User: The target is lipid A 3-O-deacylase (PagL) from Cyclobacteriaceae.

Target sequence: MKKSILLLTLLVFISFTLPAQDGTLVKKDSPKFIKYLDISAEGGPMLGNGTDFGEQVRNSSTYFGIDARLGFRRGSETLYSKLYRFPTFGVGFYSATFHNANVGEPNAIYFFLNMPFSYPNNKAIKFSYFASYGLSYNFNPFDPVENPINVFIGSYRNVYAHLGFRAAYSISERTAISSTFGFKHFSNGASSLPNSGINLFPFSLGLQYKLTREDDKDYSDIEIPEHQGRTAIHFHVAPGVKEYFVGDDNNFKLGTGIHVLREFSYKYRFGLGLEHFYSGNWESRVVEPRESAFWDANSFALFGSWEWLLTENLYAPMGVGVYLHRNDFNGEWNWFYQRIGLRYRFNNNLFTGLTIKAHKGRADFFEWTLGYSIFK

Starting minibinder: MKIFIFFLKTDNEEIRENIKGPLFFGDGLLIVDISDFDEEELEELKEQEEKLKNSSDFKKSLFVEK

Co-folded model of the target and the binder:
Amino acid sequence: MKKSILLLTLLVFISFTLPAQDGTLVKKDSPKFIKYLDISAEGGPMLGNGTDFGEQVRNSSTYFGIDARLGFRRGSETLYSKLYRFPTFGVGFYSATFHNANVGEPNAIYFFLNMPFSYPNNKAIKFSYFASYGLSYNFNPFDPVENPINVFIGSYRNVYAHLGFRAAYSISERTAISSTFGFKHFSNGASSLPNSGINLFPFSLGLQYKLTREDDKDYSDIEIPEHQGRTAIHFHVAPGVKEYFVGDDNNFKLGTGIHVLREFSYKYRFGLGLEHFYSGNWESRVVEPRESAFWDANSFALFGSWEWLLTENLYAPMGVGVYLHRNDFNGEWNWFYQRIGLRYRFNNNLFTGLTIKAHKGRADFFEWTLGYSIFK
Amino acid sequence: MKIFIFFLKTDNEEIRENIKGPLFFGDGLLIVDISDFDEEELEELKEQEEKLKNSSDFKKSLFVEK
């Protein structure tokens, strides 16, 4: 898990640092990146998991976190810089306490993307939305003897996710007061149970410091070329692992799929797909004599695909699937499932990524995705 | 704190309905806080444990006192 998450984090960072294909000249007077340092503190409510033990943990916890991040805003007019109004991206470090030894005191290393609602301008207040993903560690996980009360997290290491809205108020040329409100989530994708996840609605307050001088560029004349839509066909395989109950072994899962999508704009593709899932060790979960091992081990679904395009190479796949055939004993306890995550498509049209498959928000498994795309 | 933990292969709602006052139920785990149980409540729990031990869903049970 740790090494694969670090690889995905690196690929996301690389996507935002690579030169644009349509940028043949670099202005010598302009900085390549405008750099920011942000330091903040946050607090907010911890959500329950619908259980009495979960309420006990929540009621005895007081959340406080600190955050530091290094941000980069590209100065050149690449297509995706213009589409997203010159977003800021970067890396950060998070450290928190719940004032409850049964939860732990997690740290996280993450990457982030900050998408402004306005082009760069001279106004004092600026609004944006952001997403952060990374690896967290230093939780005190569930253990039946040593820590039976933590029914939220069964692992020391977990995925870090933070989504929200940001406001920044400039108090000088280089300094702004920042504030955020959003949703923060920690979980392990059912690789170690229990895993209802830790969920927070934090509010933050902090300072942003600009490390570089900014050009006097006029952003009022931005033009975006007319979109020429494409049709994409994706083929993918996605191995993963899961536990089905506390104390279970890690069981192999494999997803495969074929999806056809149409580009409706530079930012979005929509389409349909057919998917297949194989669940290893199905024999150990089937309690009645079965008529076919194939149908016990395998499931099939139709999927409504949506892709949010973030750069020429980076996109967020998501959507909803409906099973045509499923097995409750393989964790497919609802006729509907959801997917969300990130994928990086290389210039040769191979892609890799990490997505989470879930039923009604409850994790099924992490999909460590490898695939190939054909564009028409 | 005194707790009793059932490790099960499935999240059987019938099992949950037959156990008085579970604090956590999910992922094949049923945790019951028995710190304030009286003798009748403890006997009812023991009856349910014996029924579970004879079921195909049962893996083990564990008493923990902290």
């Amino acid at each position: 898990m740790k090494k694969s998450i670090l690889l995905l984090t690196l690929l996301v960072f690389i996507s935002f640092t690579l030169p644009a294909q349509d940028g043949t000249l670099v202005k010598k007077d302009s900085p390549k990146f405008i750099k920011y340092l942000d330091i903040s503190a946050e607090g907010g409510p911890m959500l329950g998991n619908g259980t009495d033990f979960g309420e006990q943990v929540r009621n005895s916890s007081t959340y406080f976190g600190i955050d530091a991040r290094l941000g980069f805003r590209r100065g050149s007019e690449t297509l995706y810089s213009k589409l997203y109004r010159f977003p800021t991206f970067g890396v950060g470090f998070y450290s928190a306490t719940f004032h409850n030894a049964n939860v732990g005191e997690p740290n996280a290393i993450y990457f982030f993307l900050n998408m402004p609602f306005s082009y760069p301008n001279n106004k004092a207040i600026k609004f944006s939305y952001f997403a952060s993903y990374g690896l967290s560690y230093n939780f005190n996980p569930f253990d039946p003897v040593e820590n039976p009360i933590n029914v939220f997290i069964g692992s020391y290491r977990n995925v870090y996710a933070h989504l929200g809205f940001r406001a920044a108020y400039s108090i000088s040329e280089r300094t702004a007061i920042s504030s955020t409100f959003g949703f923060k989530h920690f979980s392990n994708g059912a690789s170690s149970l229990p895993n209802s996840g830790i969920n927070l609605f934090p509010f933050s307050l902090g300072l942003q410091y600009k490390l570089t001088r900014e050009d006097d560029k006029d952003y009022s004349d931005i033009e975006i070329p007319e979109h020429q839509g494409r049709t994409a066909i994706h083929f993918h395989v996605a191995p993963g692992v899961k536990e089905y109950f506390v104390g279970d072994d890690n069981n192999f899962k494999l997803g495969t799929g074929i999806h056809v999508l149409r580009e409706f704009s530079y930012k979005y593709r929509f389409g349909l797909g057919l998917e297949h899932f194989y669940s290893g060790n199905w024999e150990s979960r089937v309690v009645e004599p079965r008529e076919s091992a194939f149908w016990d081990a395998n499931s099939f679904a139709l999927f409504g695909s949506w892709e949010w395009l973030l750069t020429e190479n980076l996109y967020a796949p998501m959507g909803v699937g409906v099973y045509l055939h499923r097995n409750d004993f393989n964790g497919e306890w609802n006729w509907f499932y959801q997917r969300i995550g990130l994928r990086y498509r290389f210039n040769n049209n191979l892609f890799t990524g990490l997505t989470i498959k879930a039923h009604k928000g409850r994790a099924d498994f992490f999909e460590w995705t490898l695939g190939y795309s054909i564009f028409k | 704190m005194k707790i009793f933990i059932f490790f099960l292969k499935t999240d059987n709602e019938e099992i949950r309905e037959n156990i008085k006052g579970p604090l956590f139920f999910g992922d094949g785990l049923l945790i019951v806080d028995i710190s304030d149980f009286d003798e009748e409540e403890l006997e009812e729990l023991k009856e349910q444990e014996e029924k579970l031990k004879n079921s195909s869903d049962f893996k083990k049970s564990l008493f923990v006192e902290k």

Every structure here is predicted, and all statements about binding are inferred from those structures rather than measured.

The first mutant is K66R. The binder's K66 packs against the target's P148 and hydrogen-bonds to the backbone of E146. What does arginine do there?

Model: Predicted binding is essentially unchanged, and the starting design stays. R66 still rests on P148 but loses the hydrogen bond, which suggests that this bond contributes little.

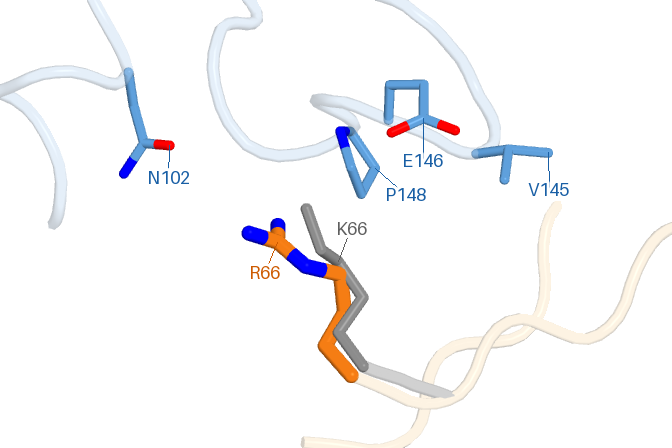
K66R near the target's V145, E146 and P148, with the old side chain in gray, the new one in orange and target residues in blue. Dashes in these pictures mark polar contacts in a single prediction; some don't hold up in repeat predictions, and the text doesn't count them.

User: What about D27Y? The binder's loop residue D27 forms a salt bridge with the target's R362, touches L193 and shares a backbone hydrogen bond with V246.

Model: This change is predicted to be severely damaging and is dropped. The mutant has no reliable placement on the target, so its contacts can't be read. Tyrosine removes the negative charge facing R362 and probably adds more bulk than the loop can accommodate.

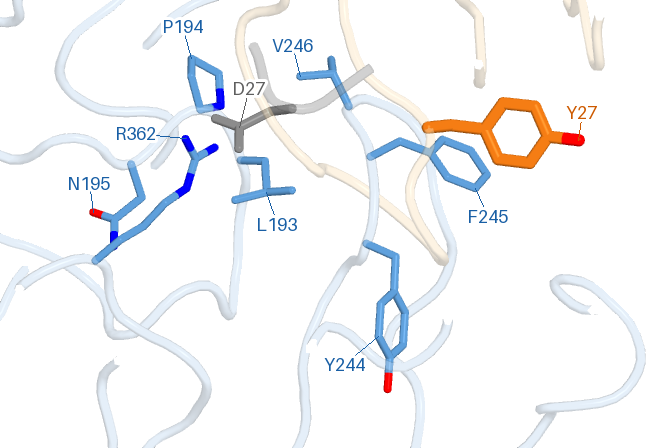
D27Y overlaid on the starting design's pose, beside the target's L193, V246 and R362.

User: The next mutant combines F24L with K66R. F24, on the binder's second strand, lies against the target's T51, F53 and V151, while K66 meets E146 and P148.

Model: The predicted effect is strongly negative, and neither change is kept. The binder's position on the target becomes uncertain. Since K66R alone is tolerated, F24L is the likely cause: leucine may be unable to cover the patch that a flat aromatic ring covers.

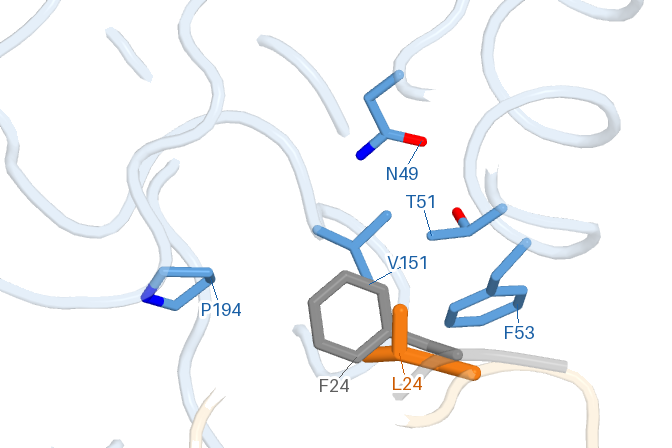
F24L with the target's T51, F53 and V151.

User: And L29W? L29, on the binder's third strand, sits against the target's F142 and V246.

Model: It is computed to be highly unfavorable, so leucine stays. No dependable bound arrangement emerges. Tryptophan is also hydrophobic, but its double ring is probably too large for the space between those target residues.

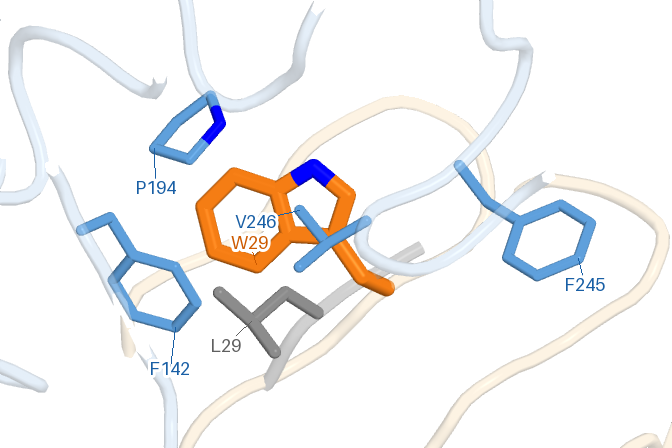
L29W with the target's F142 and V246.

User: How does L23E fare? L23, on the binder's second strand, packs on the target's D52 and F53 and makes backbone hydrogen bonds with both.

Model: L23E is predicted to improve binding, and this mutant becomes the best design so far. E23 preserves the backbone bonds and the packing, perhaps because the stem of glutamate can stand in for leucine. Its charge lies near the similarly charged D52, which would normally be a cost, so the contacts don't explain the gain.

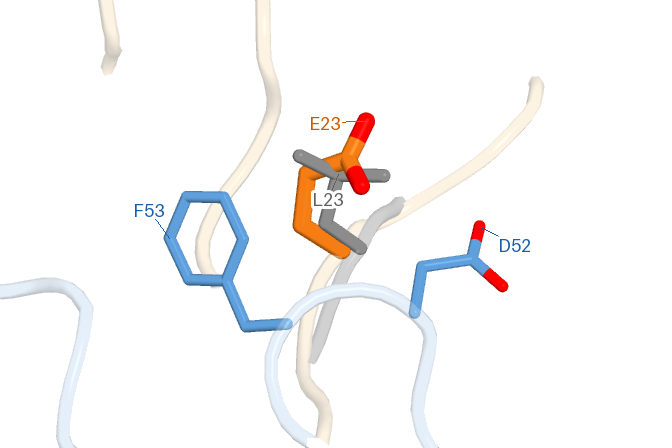
L23E beside the target's D52 and F53.

User: On that background, take F7I with D27E. The binder's first-strand F7 rests on the target's P144, and D27 engages L193, V246 and R362.

Model: Predicted binding is reduced, and the pair is set aside. I7 contacts V246 instead of P144, which the binder's L62 now touches. E27 keeps L193 but loses the salt bridge and the backbone bond. Glutamate's extra carbon may spoil the loop geometry despite retaining the charge, although F7I could share the blame.

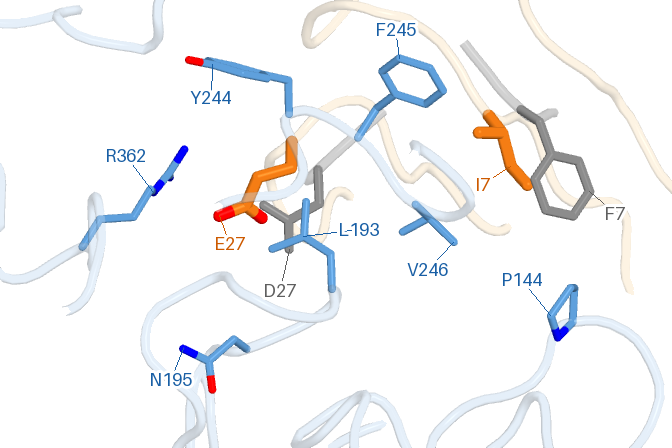
D27E and F7I with the target's P144, L193, V246 and R362.

User: What happens with E23S and G28S together? E23 packs on and backbone-bonds to the target's D52 and F53, while the binder's loop residue G28 only grazes F245.

Model: Together they are predicted to impair binding greatly, so neither carries forward. S23 hydrogen-bonds to D52 but loses its packing and the bond to F53. S28 touches F245 and bonds to the backbone of the target's Y244. The binder's D27 gains contacts with P194 and N195 but gives up R362. The new contacts apparently fail to replace the old ones, though the two changes can't be judged separately.

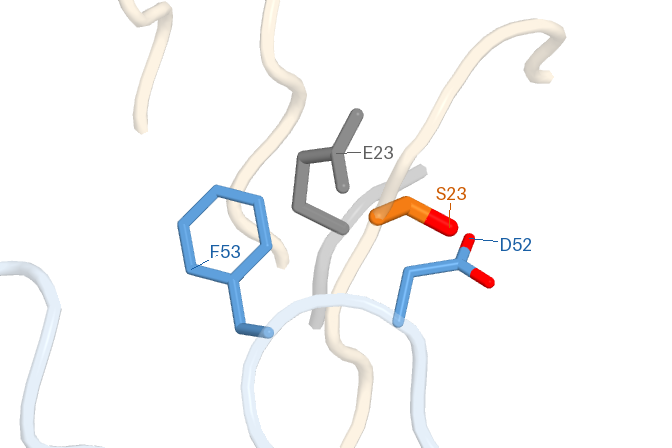
E23S beside the target's D52 and F53.

User: Next are L8F and F24W. L8, on the binder's first strand, hardly reaches the target's F245. In the best design so far, F24 packs on T51 and V151.

Model: This mutant is computed to be very unfavorable and is discarded. F8 remains at the fringe of F245. W24 adds contact with the target's P194, but the binder's neighboring E23 loses its backbone bond to F53. The larger ring may be displacing the strand, although L8F could also contribute.

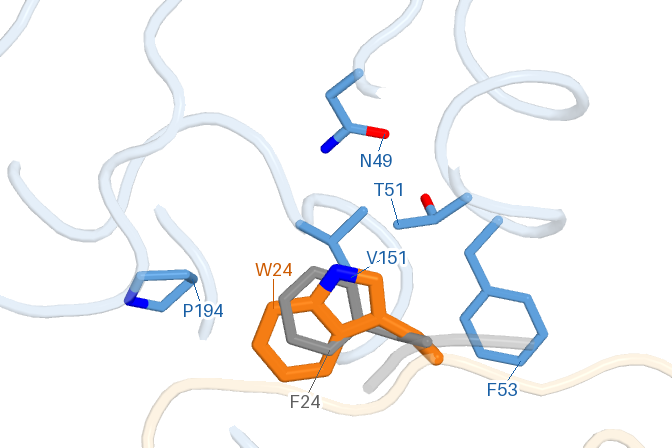
F24W with the target's T51, F53, V151 and P194.

User: And F24W alone, replacing the ring that lies on the target's T51 and V151?

Model: Again the predicted effect is strongly negative, and F24 stays. W24 merely brushes T51, and E23 loses its backbone bonds to both D52 and F53. Tryptophan therefore suffices for a large predicted loss, plausibly by prying the second strand away. Given the leucine result, this site seems to suit a single aromatic ring.

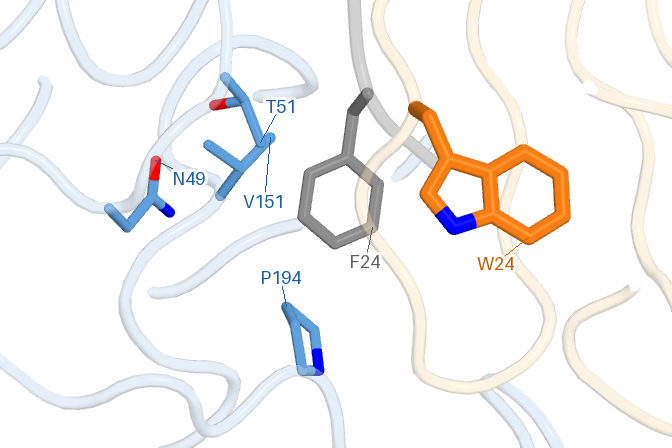
F24W with the target's T51, V151 and P194.

User: What about I3M? I3, on the binder's first strand, contacts the target's P148.

Model: I3M is predicted to be damaging and isn't retained. M3 keeps P148 and also reaches the target's F53, so lost contacts aren't the explanation. One possibility is that branched isoleucine supports the strand better than flexible methionine does.

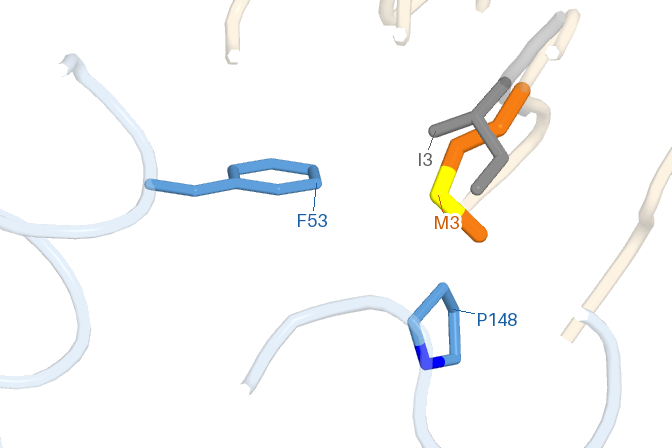
I3M with the target's F53 and P148.

User: Now consider F7W with E23W. The binder's F7 lies on the target's P144, and E23 packs on and backbone-bonds to D52 and F53.

Model: The combination is predicted to impair binding, leaving the L23E mutant as the best design so far. W7 keeps P144 and adds a hydrogen bond to the backbone of V246. W23 retains only the backbone bond to D52. As with serine at 23, losing hold of F53 may be the cost, but neither change is isolated here.

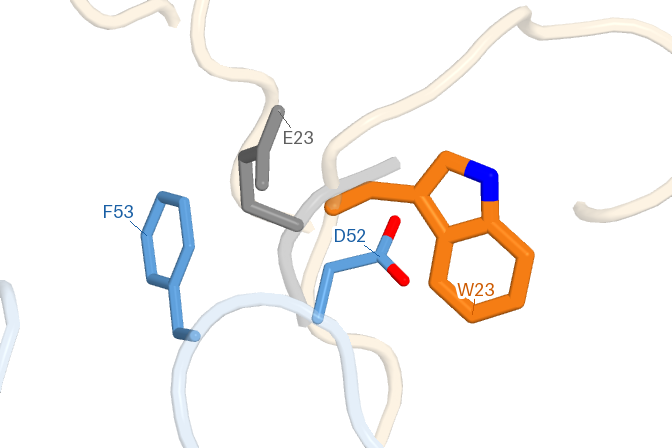
E23W beside the target's D52 and F53.

User: How about F24Y with K59R? F24 covers the target's T51 and V151, and K59, on the binder's fourth strand, leans on F245.

Model: Predicted binding is improved, and both changes join L23E in the best design so far. Y24 maintains the same packing, consistent with a site that suits a single ring. R59 stays on F245 and adds a hydrogen bond to the backbone of V246, which arginine's longer reach may allow. The gain could come from either change or both.

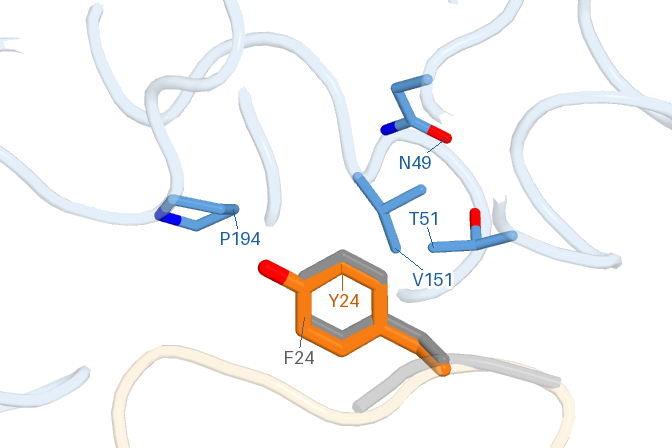
F24Y with the target's T51, V151 and P194.

User: What does I5Q do? I5, on the binder's first strand, packs against the target's P144.

Model: It is predicted to be advantageous and is kept. Q5 still packs on P144 and now hydrogen-bonds to its backbone, while the binder's L62 also comes into contact with P144. Glutamine probably suits the spot because its stem can lie against the proline while its amide meets the backbone carbonyl.

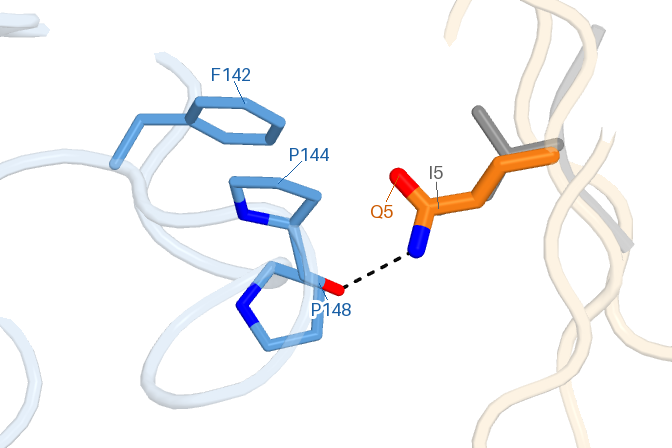
I5Q with the target's F142, P144 and P148.

User: Which design is best overall, and what does this target want from a binder?

Model: The best carries I5Q, L23E, F24Y and K59R. Its predicted binding is greatly improved over the start, and its interface is modelled with confidence.

Final sequence: MKIFQFFLKTDNEEIRENIKGPEYFGDGLLIVDISDFDEEELEELKEQEEKLKNSSDFRKSLFVEK

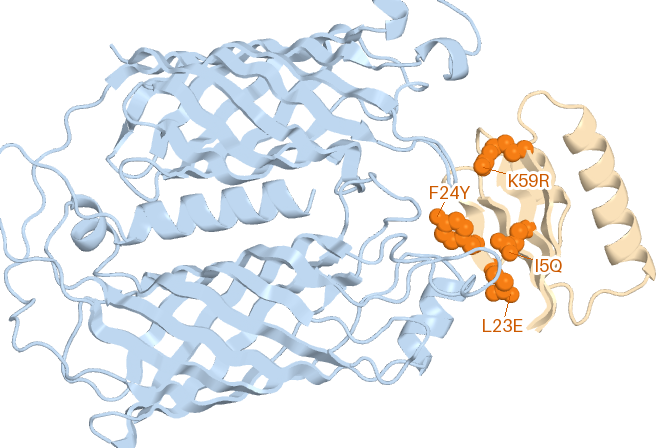
The final complex, with the target in pale blue, the binder in pale orange and side chains that differ from the start as orange spheres.

The predictions favor a binder whose second strand stays hydrogen-bonded to the backbone of the target's D52 and F53. Glutamate does best at binder position 23, and in the final design it also bonds to the target's Q56. Position 24 favors phenylalanine or tyrosine against T51 and V151, position 27 aspartate facing R362, and position 29 leucine against F142 and V246.

Around that core, the predictions favor isoleucine at 3 on the target's P148, and glutamine at 5 with phenylalanine at 7 on P144. Arginine at 59 fits beside F245 and V246, though its benefit appears only together with F24Y. Position 66 accepts lysine or arginine.

They argue against tryptophan at 24 or 29, tyrosine at 27, methionine at 3 and probably leucine at 24. Above all, they disfavor gaining new contacts at the expense of the backbone bond to the target's F53 or the salt bridge to its R362.